# Fitting a helical minibinder to ComJ

How do you fit helices against a surface of strands and loops, where greasy side chains sit among charges and exposed backbone? Nonpolar groups need covering, but any polar group buried along the way needs a new partner to replace water. That is the problem posed by this site on competence protein J (ComJ) from Hyphomicrobiales, approached here with an 81-residue minibinder. All structures and binding outcomes below are computed, not measured.

Target (possibly one domain of the protein): MIEFPLAVLYTQIQAFRAKLPRAGSLWTDDHVAQGFAWRPETVAFGVPDHDGQCVLQAAVADAPYSLADAVLWAVAVPFEVTTGKVSVGTVLNTRDLDVPVGRYSLVFEAWPGRERAGETYAFMLRLLFCPDAAPDFAILRKGEEITTDVVLRRDADPA

Starting binder: MTQPAYVFYDMFSPHRDDPKAHRKIIKLARANIPLMQTENLESLLEAVEAILREPYPSEEVRRELEEMRREVEEELRRQAQ

In silico complex, binder last:
């Protein structure tokens, strides 16, 4: 598990194969509505404009996934890990997580912000790699940030 | 260059004739310097140096990039201790 503060850039956070060149993707209105832009080995998840910082936590799941009541919005995407290392964060501020090679449902969750050690965080953000032999795209909770009930675009063009 | 390492260059270069955009991007990056790990800082430094070799940044933008370069170098020294 890793956990670190970050300032969200371009209203998104990313997960991508460590060292993947040019991991960014082009966002269409459909991607904005569904809250993510995905392509093989790289995905970005939308975070609305806010002041201040967030905390990003990333982990490999050790139990079956369960969506907690406090989660504001959440999506799941398929994610295949090919090298055993995934980078997570913003375009400027990343950390690497060791993730065993395999297939995952990668779940992004946004939680209510909180105060920690004298800092006020706008959102607590979580990436969870859940082992899954047949992962699929899903909108697990819309909240106010996702404006579609269904996944509109499965993939994105590279930026 | 790895993608995270070179991303600052790619944030900057599409705005060749827009010093206002340049200054906004520099401000965002400077705020991140204390939060960045060593590998990201080294990559940011390399990107700043590449931009400083370009002809398009205005004189004011160049001064701000040089200030940011010094801040990145200082943070790298702090992390090395």
């Amino acid at each position: 598990m890793i956990e670190f503060p970050l300032a969200v850039l371009y209203t998104q956070i990313q997960a991508f194969r460590a060292k993947l060149p040019r991991a960014g993707s082009l966002w269409t209105d459909d991607h904005v509505a569904q809250g993510f832009a995905w392509r093989p080995e790289t995905v970005a998840f939308g975070v609305p404009d806010h002041d201040g910082q967030c905390v990003l936590q990333a982990a490999v799941a050790d139990a079956p996934y369960s969506l907690a009541d406090a989660v504001l919005w959440a999506v799941a995407v398929p994610f295949e890990v090919t090298t055993g290392k995934v980078s997570v964060g913003t375009v400027l501020n990343t950390r690497d997580l060791d993730v065993p090679v395999g297939r995952y449902s990668l779940v992004f969750e946004a939680w209510p912000g909180r105060e920690r050690a004298g800092e006020t965080y706008a959102f607590m953000l979580r990436l969870l790699f859940c082992p899954d032999a047949a992962p699929d795209f899903a909108i697990l909770r819309k909240g106010e940030e996702i404006t579609t009930d269904v996944v509109l675009r499965r993939d994105a063009d590279p930026a | 260059m790895t993608q995270p390492a070179y991303v600052f260059y790619d944030m900057f270069s599409p705005h060749r004739d827009d010093p206002k955009a340049h200054r906004k991007i520099i401000k965002l990056a400077r705020a991140n310097i204390p939060l960045m790990q060593t590998e990201n800082l080294e990559s940011l430094l390399e990107a700043v140096e590449a931009i400083l070799r370009e002809p398009y940044p205005s004189e004011e933008v160049r001064r701000e990039l040089e200030e940011m370069r010094r801040e990145v170098e200082e943070e790298l020294r702090r992390q090395a201790q």

Each variant is made from, and compared with, the reference: the best design so far.

## N32Q

The binder's Asn32, in helix 2, only grazes target Ala7, Leu9 and Asn93. Is N32Q likely to harm binding?

Result: No, it is predicted to help, and this becomes the reference. Gln32 packs against target Leu9 and Leu92, so its extra methylene probably supplies reach in this pose.

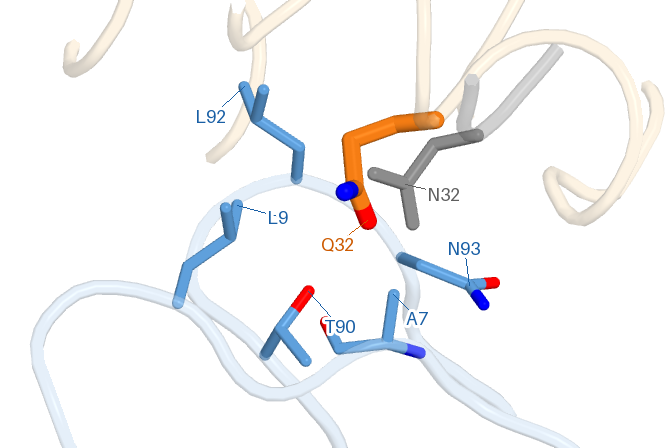
N32Q near target Ala7, Leu9, Leu92 and Asn93, with the old side chain gray, the new one orange and target residues blue. Here and below, any dashes link polar atoms that lie close in one sampled model; some don't hold up in repeat predictions, and the text doesn't count them.

## P4N + I33V

Binder Pro4, in helix 1, rests on target Leu92, while Ile33, in helix 2, has no steady target contact. True or false: P4N + I33V strengthens binding.

Result: True, predicted binding improves, and both mutations are kept. Neither new residue steadily touches ComJ, but binder Met11 gains contact with target Leu92, and Leu28 with target Leu9. The benefit may be indirect, and neither mutation can claim it alone.

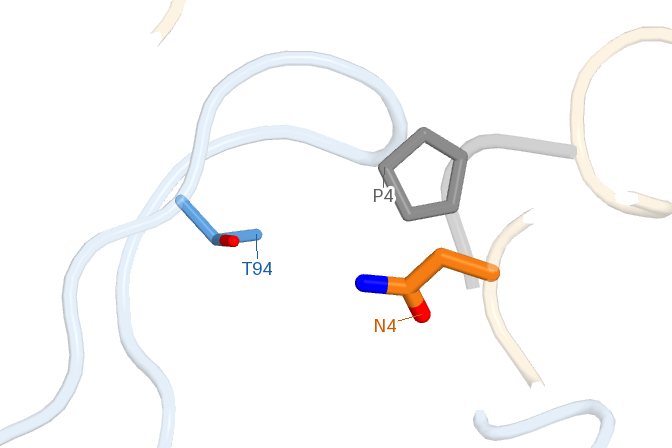
P4N near target Thr94, with the old binder laid onto the new pose.

## V7L + L35M

Binder Val7, in helix 1, touches target Val91. Leu35, in helix 2, packs against target Pro5, Leu6 and Gln53 and makes a backbone hydrogen bond to Arg95. Is binding preserved, improved or reduced by V7L + L35M?

Result: Greatly reduced, in the prediction. No reliable pose emerges, so contacts cannot explain the loss or assign blame.

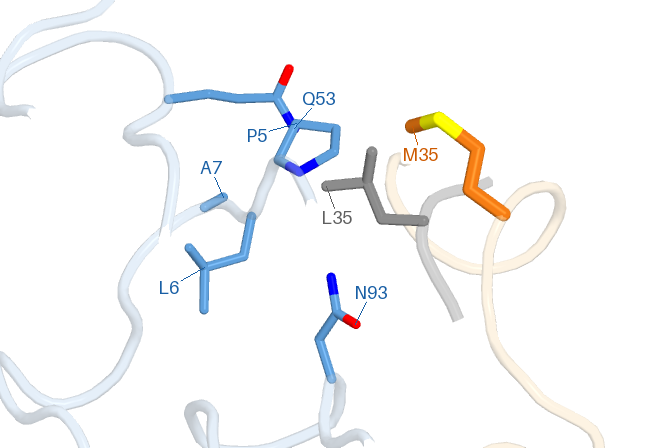
L35M near target Pro5, Leu6 and Gln53.

## L35W + Q37N

Binder Leu35 retains those contacts, and Gln37, in the following loop, lies against target Arg95 and hydrogen-bonds to Thr94's backbone. What happens to binding with L35W + Q37N?

Result: It likely goes down. Trp35 loses target Leu6 and the Arg95 hydrogen bond, while Asn37 keeps its bond to Thr94 but leaves Arg95. Either loss could matter.

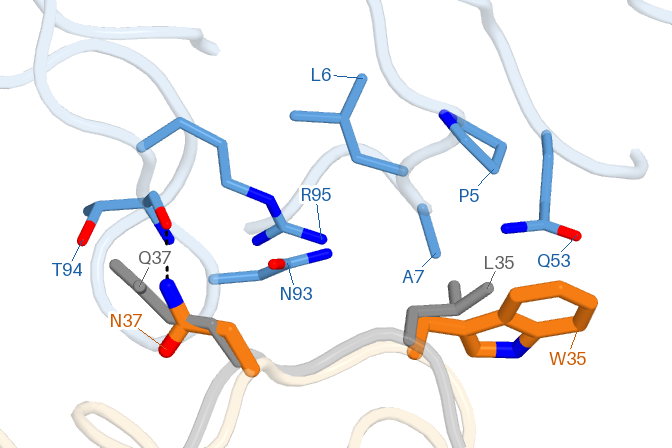
L35W + Q37N near target Pro5, Leu6, Thr94 and Arg95.

## F12M + Q32N

Binder Phe12, in helix 1, has no steady target contact. Gln32 now hydrogen-bonds to target Ala7's backbone and touches Leu92. What would you expect from F12M + Q32N?

Result: Expect stronger binding, probably; this becomes the reference. Met12 also lacks steady contact. Asn32 keeps the backbone bond, packs against target Ala7 and Asn93, and adds a hydrogen bond to Asn93. The short amide seems better placed than in the starting design, though F12M may contribute.

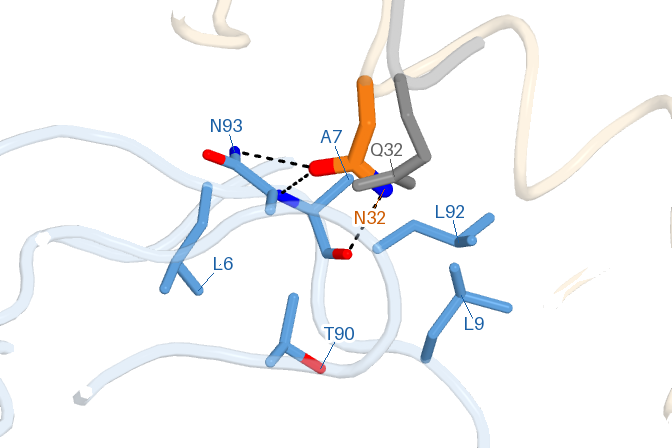
Q32N near target Ala7, Leu92 and Asn93.

## Q3E

Binder Gln3, in helix 1, touches target Pro21 and hydrogen-bonds to Leu20's backbone. Is Q3E likely to harm binding?

Result: Yes, it is likely harmful. Glu3 loses the bond and merely brushes Pro21. A carboxylate cannot donate a hydrogen bond as an amide can, which may explain the drop.

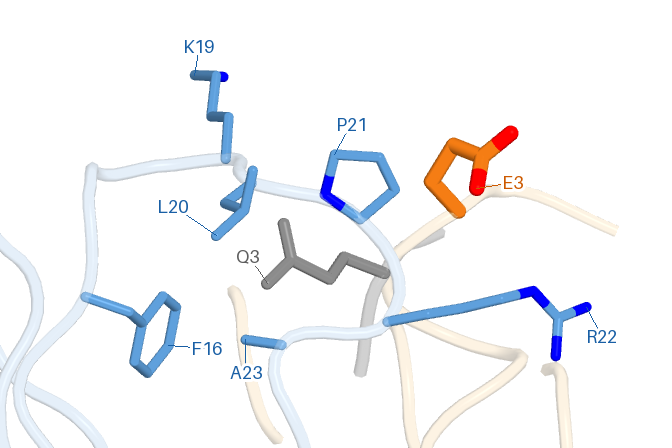
Q3E near target Leu20, Pro21 and Arg22.

## Q3Y + L35F

Binder Gln3 meets target Leu20 and Pro21, and Leu35 sits against target Pro5, Leu6 and Gln53. True or false: Q3Y + L35F strengthens binding.

Result: False; predicted binding weakens. Tyr3 only skims target Leu20 and Ala23, Phe35 loses target Leu6, and binder Met11 leaves target Val91 and Leu92. Either ring could be unsettling the fit.

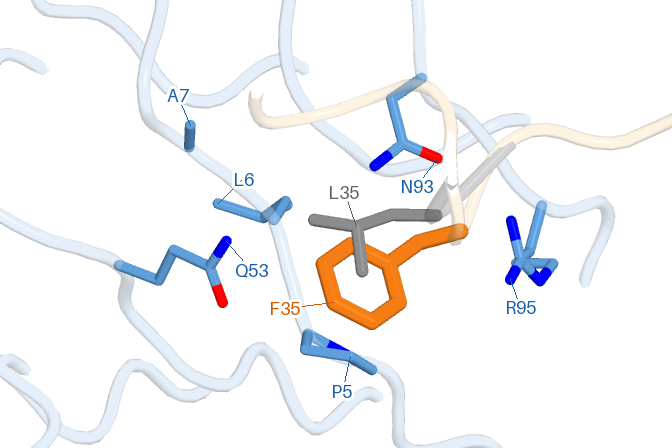
L35F near target Pro5, Leu6 and Gln53.

## L35W

Here only binder Leu35 changes, at its seat against target Pro5, Leu6 and Gln53. Is binding preserved, improved or reduced by L35W?

Result: Reduced, as modelled. Trp35 keeps target Pro5 and the backbone bond to Arg95 but loses Leu6 and Gln53. The broad indole probably cannot settle where branched leucine does.

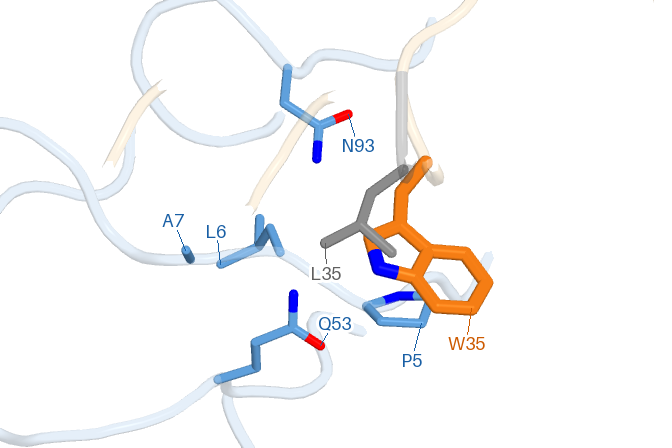
L35W near target Pro5, Leu6 and Gln53.

## V7A

Binder Val7 now packs against target Leu92. What happens to binding with V7A?

Result: It likely goes down. The new alanine touches target Val91 instead, and its lone methyl group presumably covers less of this greasy loop.

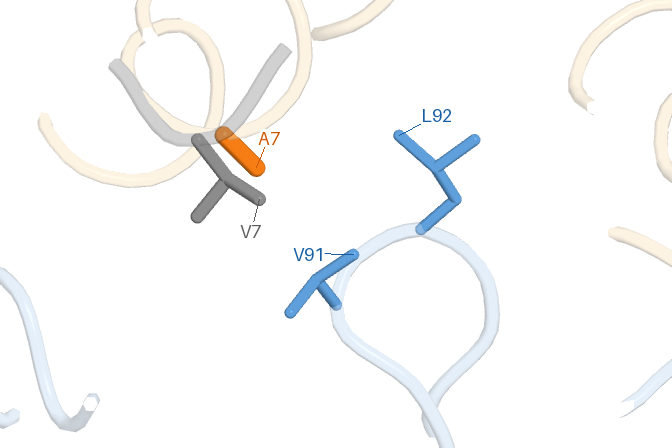
V7A near target Val91 and Leu92.

## Q37Y

The binder's loop residue Gln37 lies against target Arg95. What would you expect from Q37Y?

Result: Expect roughly unchanged binding; the reference stays. Tyr37 also packs against Arg95, so the ring apparently adds little. Binder Glu39 also ends up near target Asp96, a like charge.

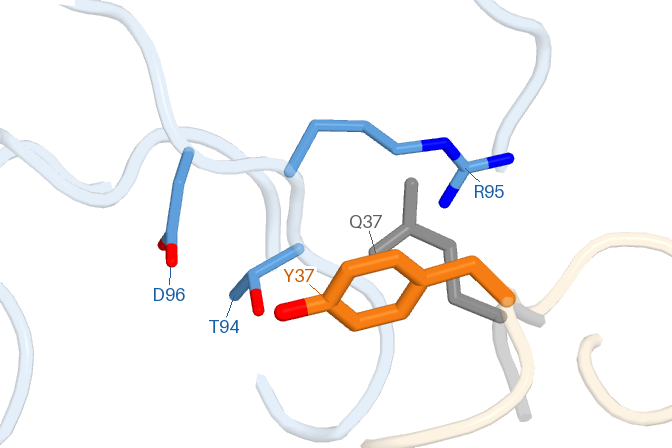
Q37Y near target Thr94, Arg95 and Asp96.

## M11I

Binder Met11, in helix 1, contacts target Leu9, Tyr10, Val91 and Leu92. Is M11I likely to harm binding?

Result: No, it is likely beneficial, and this becomes the reference. Ile11 gives up Leu92 but keeps the rest. Binder His15 now hydrogen-bonds to target Tyr10, Ile25 packs against that same tyrosine, and Lys24 forms a salt bridge with target Asp49. The compact, stiffer isoleucine may let these neighbors settle closer.

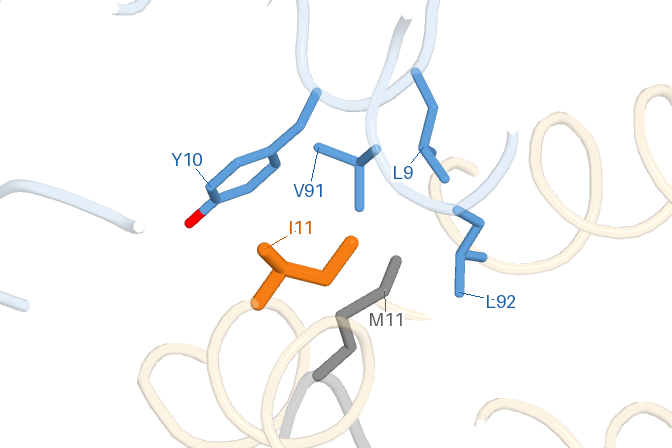
M11I near target Leu9, Tyr10, Val91 and Leu92.

## L35Y + L44Y

Binder Leu35 now packs against target Pro5 and Leu6, while Leu44, in helix 3, touches target Leu92. True or false: L35Y + L44Y strengthens binding.

Result: False; predicted binding is far weaker. Tyr44 keeps Leu92, and Tyr35 hydrogen-bonds to target Gln53 but loses Leu6. Binder His15 and Ile25 both leave target Tyr10, suggesting that the added bulk shifts the binder.

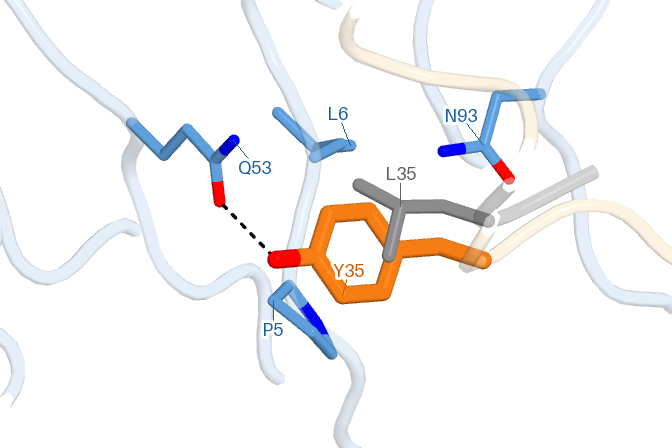
L35Y near target Pro5, Leu6 and Gln53.

## I11M + L35Y

Binder Ile11 touches target Leu9, Tyr10 and Val91, and Leu35 rests on target Pro5 and Leu6. Is binding preserved, improved or reduced by I11M + L35Y?

Result: Sharply reduced, by prediction. Met11 trades target Leu9 for Leu92, and Tyr35 trades target Leu6 for Gln53. The binder's His15 hydrogen bond and Lys24 salt bridge vanish, consistent with undoing M11I.

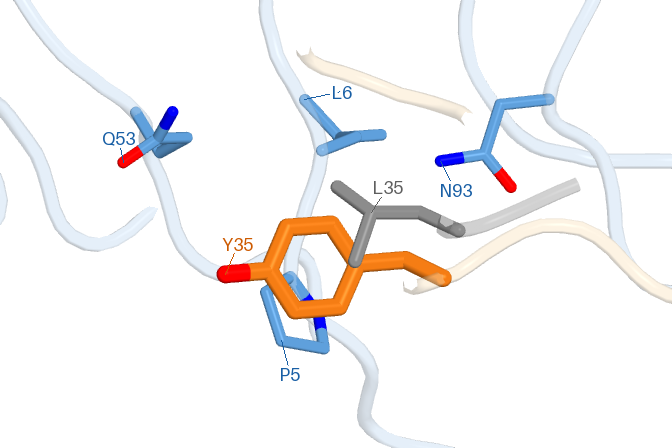
L35Y near target Pro5, Leu6, Gln53 and Asn93.

## L35Y

This variant changes only binder Leu35, the partner of target Pro5 and Leu6. What happens to binding with L35Y?

Result: It likely goes down, though less than with either tyrosine pairing, so those second mutations probably added harm. Tyr35 reaches target Gln53 but, like every aromatic tried here, misses Leu6, suggesting a shape mismatch.

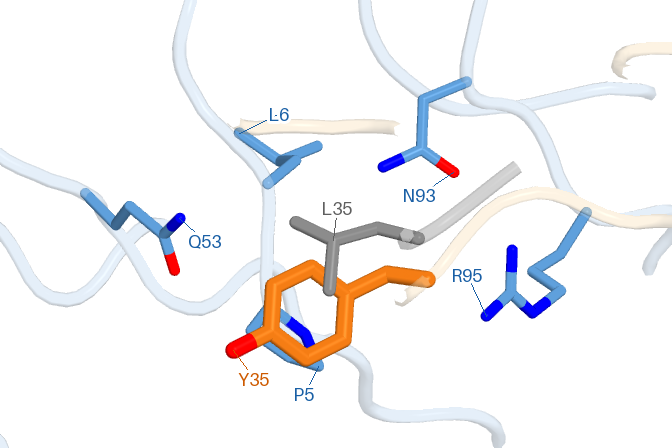
L35Y near target Pro5, Leu6, Gln53 and Arg95.

## N32Q on the current reference

Binder Asn32 packs against target Ala7 and Asn93, hydrogen-bonding to the former's backbone and to the latter. What would you expect from N32Q?

Result: Expect much weaker binding, likely. Gln32 loses both bonds and packs only against target Leu9. Context seems to decide: extra length helped when asparagine barely reached ComJ, but now disrupts a well-seated amide.

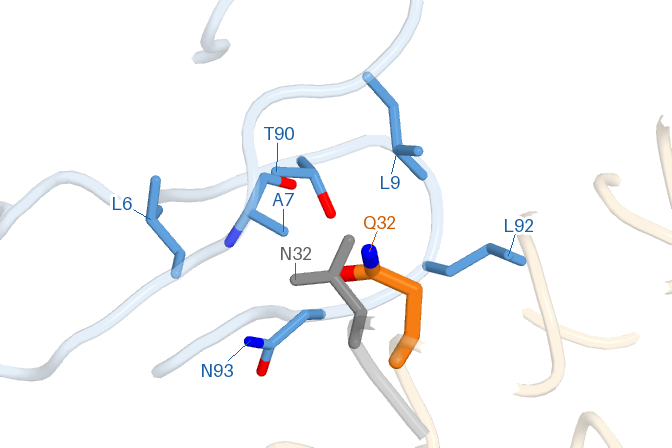
N32Q near target Ala7, Leu9 and Asn93.

## Y6D + N32Q

Binder Tyr6, in helix 1, packs against target Arg22, and Asn32 bridges target Ala7 and Asn93. Is Y6D + N32Q likely to harm binding?

Result: Yes, predicted binding falls steeply. Asp6 makes no steady contact, despite a charge opposite to Arg22's. Gln32 keeps the Ala7 bond and touches target Leu9 but loses Asn93. Since N32Q alone also costs heavily, Y6D's share is unclear.

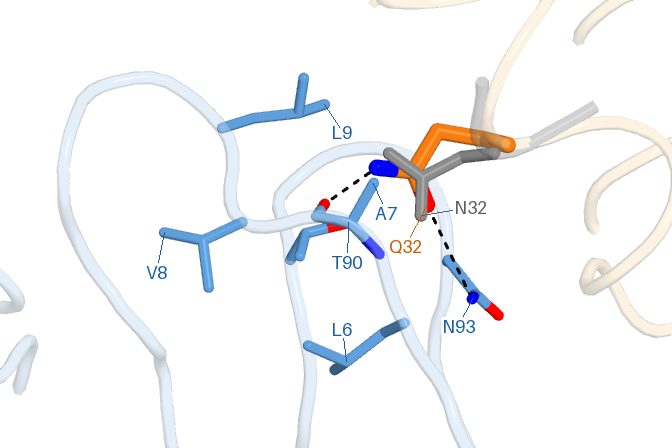
N32Q near target Ala7, Leu9 and Asn93.

## The best design

The M11I variant is the overall best, with a confidently modelled interface and far better predicted binding than the start. It carries P4N + M11I + F12M + I33V, with position 32 back at asparagine.

Final binder: MTQNAYVFYDIMSPHRDDPKAHRKIIKLARANVPLMQTENLESLLEAVEAILREPYPSEEVRRELEEMRREVEEELRRQAQ

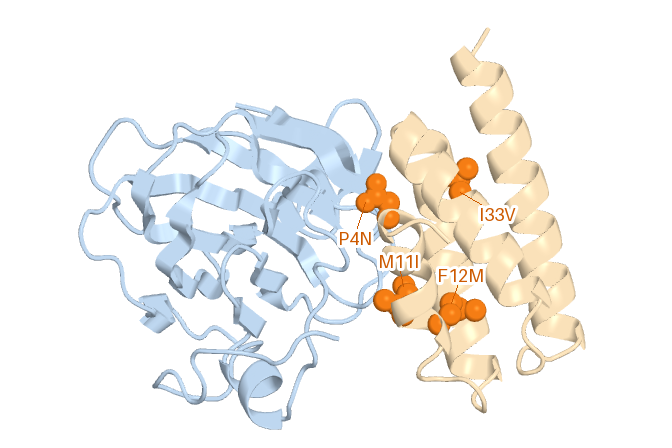
The final complex, with the target pale blue, the binder pale orange and side chains that differ from the start as orange spheres.

## What ComJ wants from a binder

The predictions favor compact, branched hydrophobic side chains on the binder: Val7 against target Leu92, Ile11 against target Leu9, Tyr10 and Val91, and Leu35 against target Pro5 and Leu6. In the final pose they also favor a short amide, Asn32, hydrogen-bonded to target Ala7 and Asn93, and neutral Gln3 beside target Pro21.

Binder Phe8, Met36 and Leu44 add packing on target Leu92. Modelled salt bridges join binder Asp10, Lys24 and Glu39 to target Arg22, Asp49 and Lys19, respectively, though these positions are not varied here. Binder position 37 accepts glutamine or tyrosine.

On the binder, the predictions argue against aromatics at 35, alanine at 7, glutamate at 3, and glutamine at 32 once asparagine has found its partners.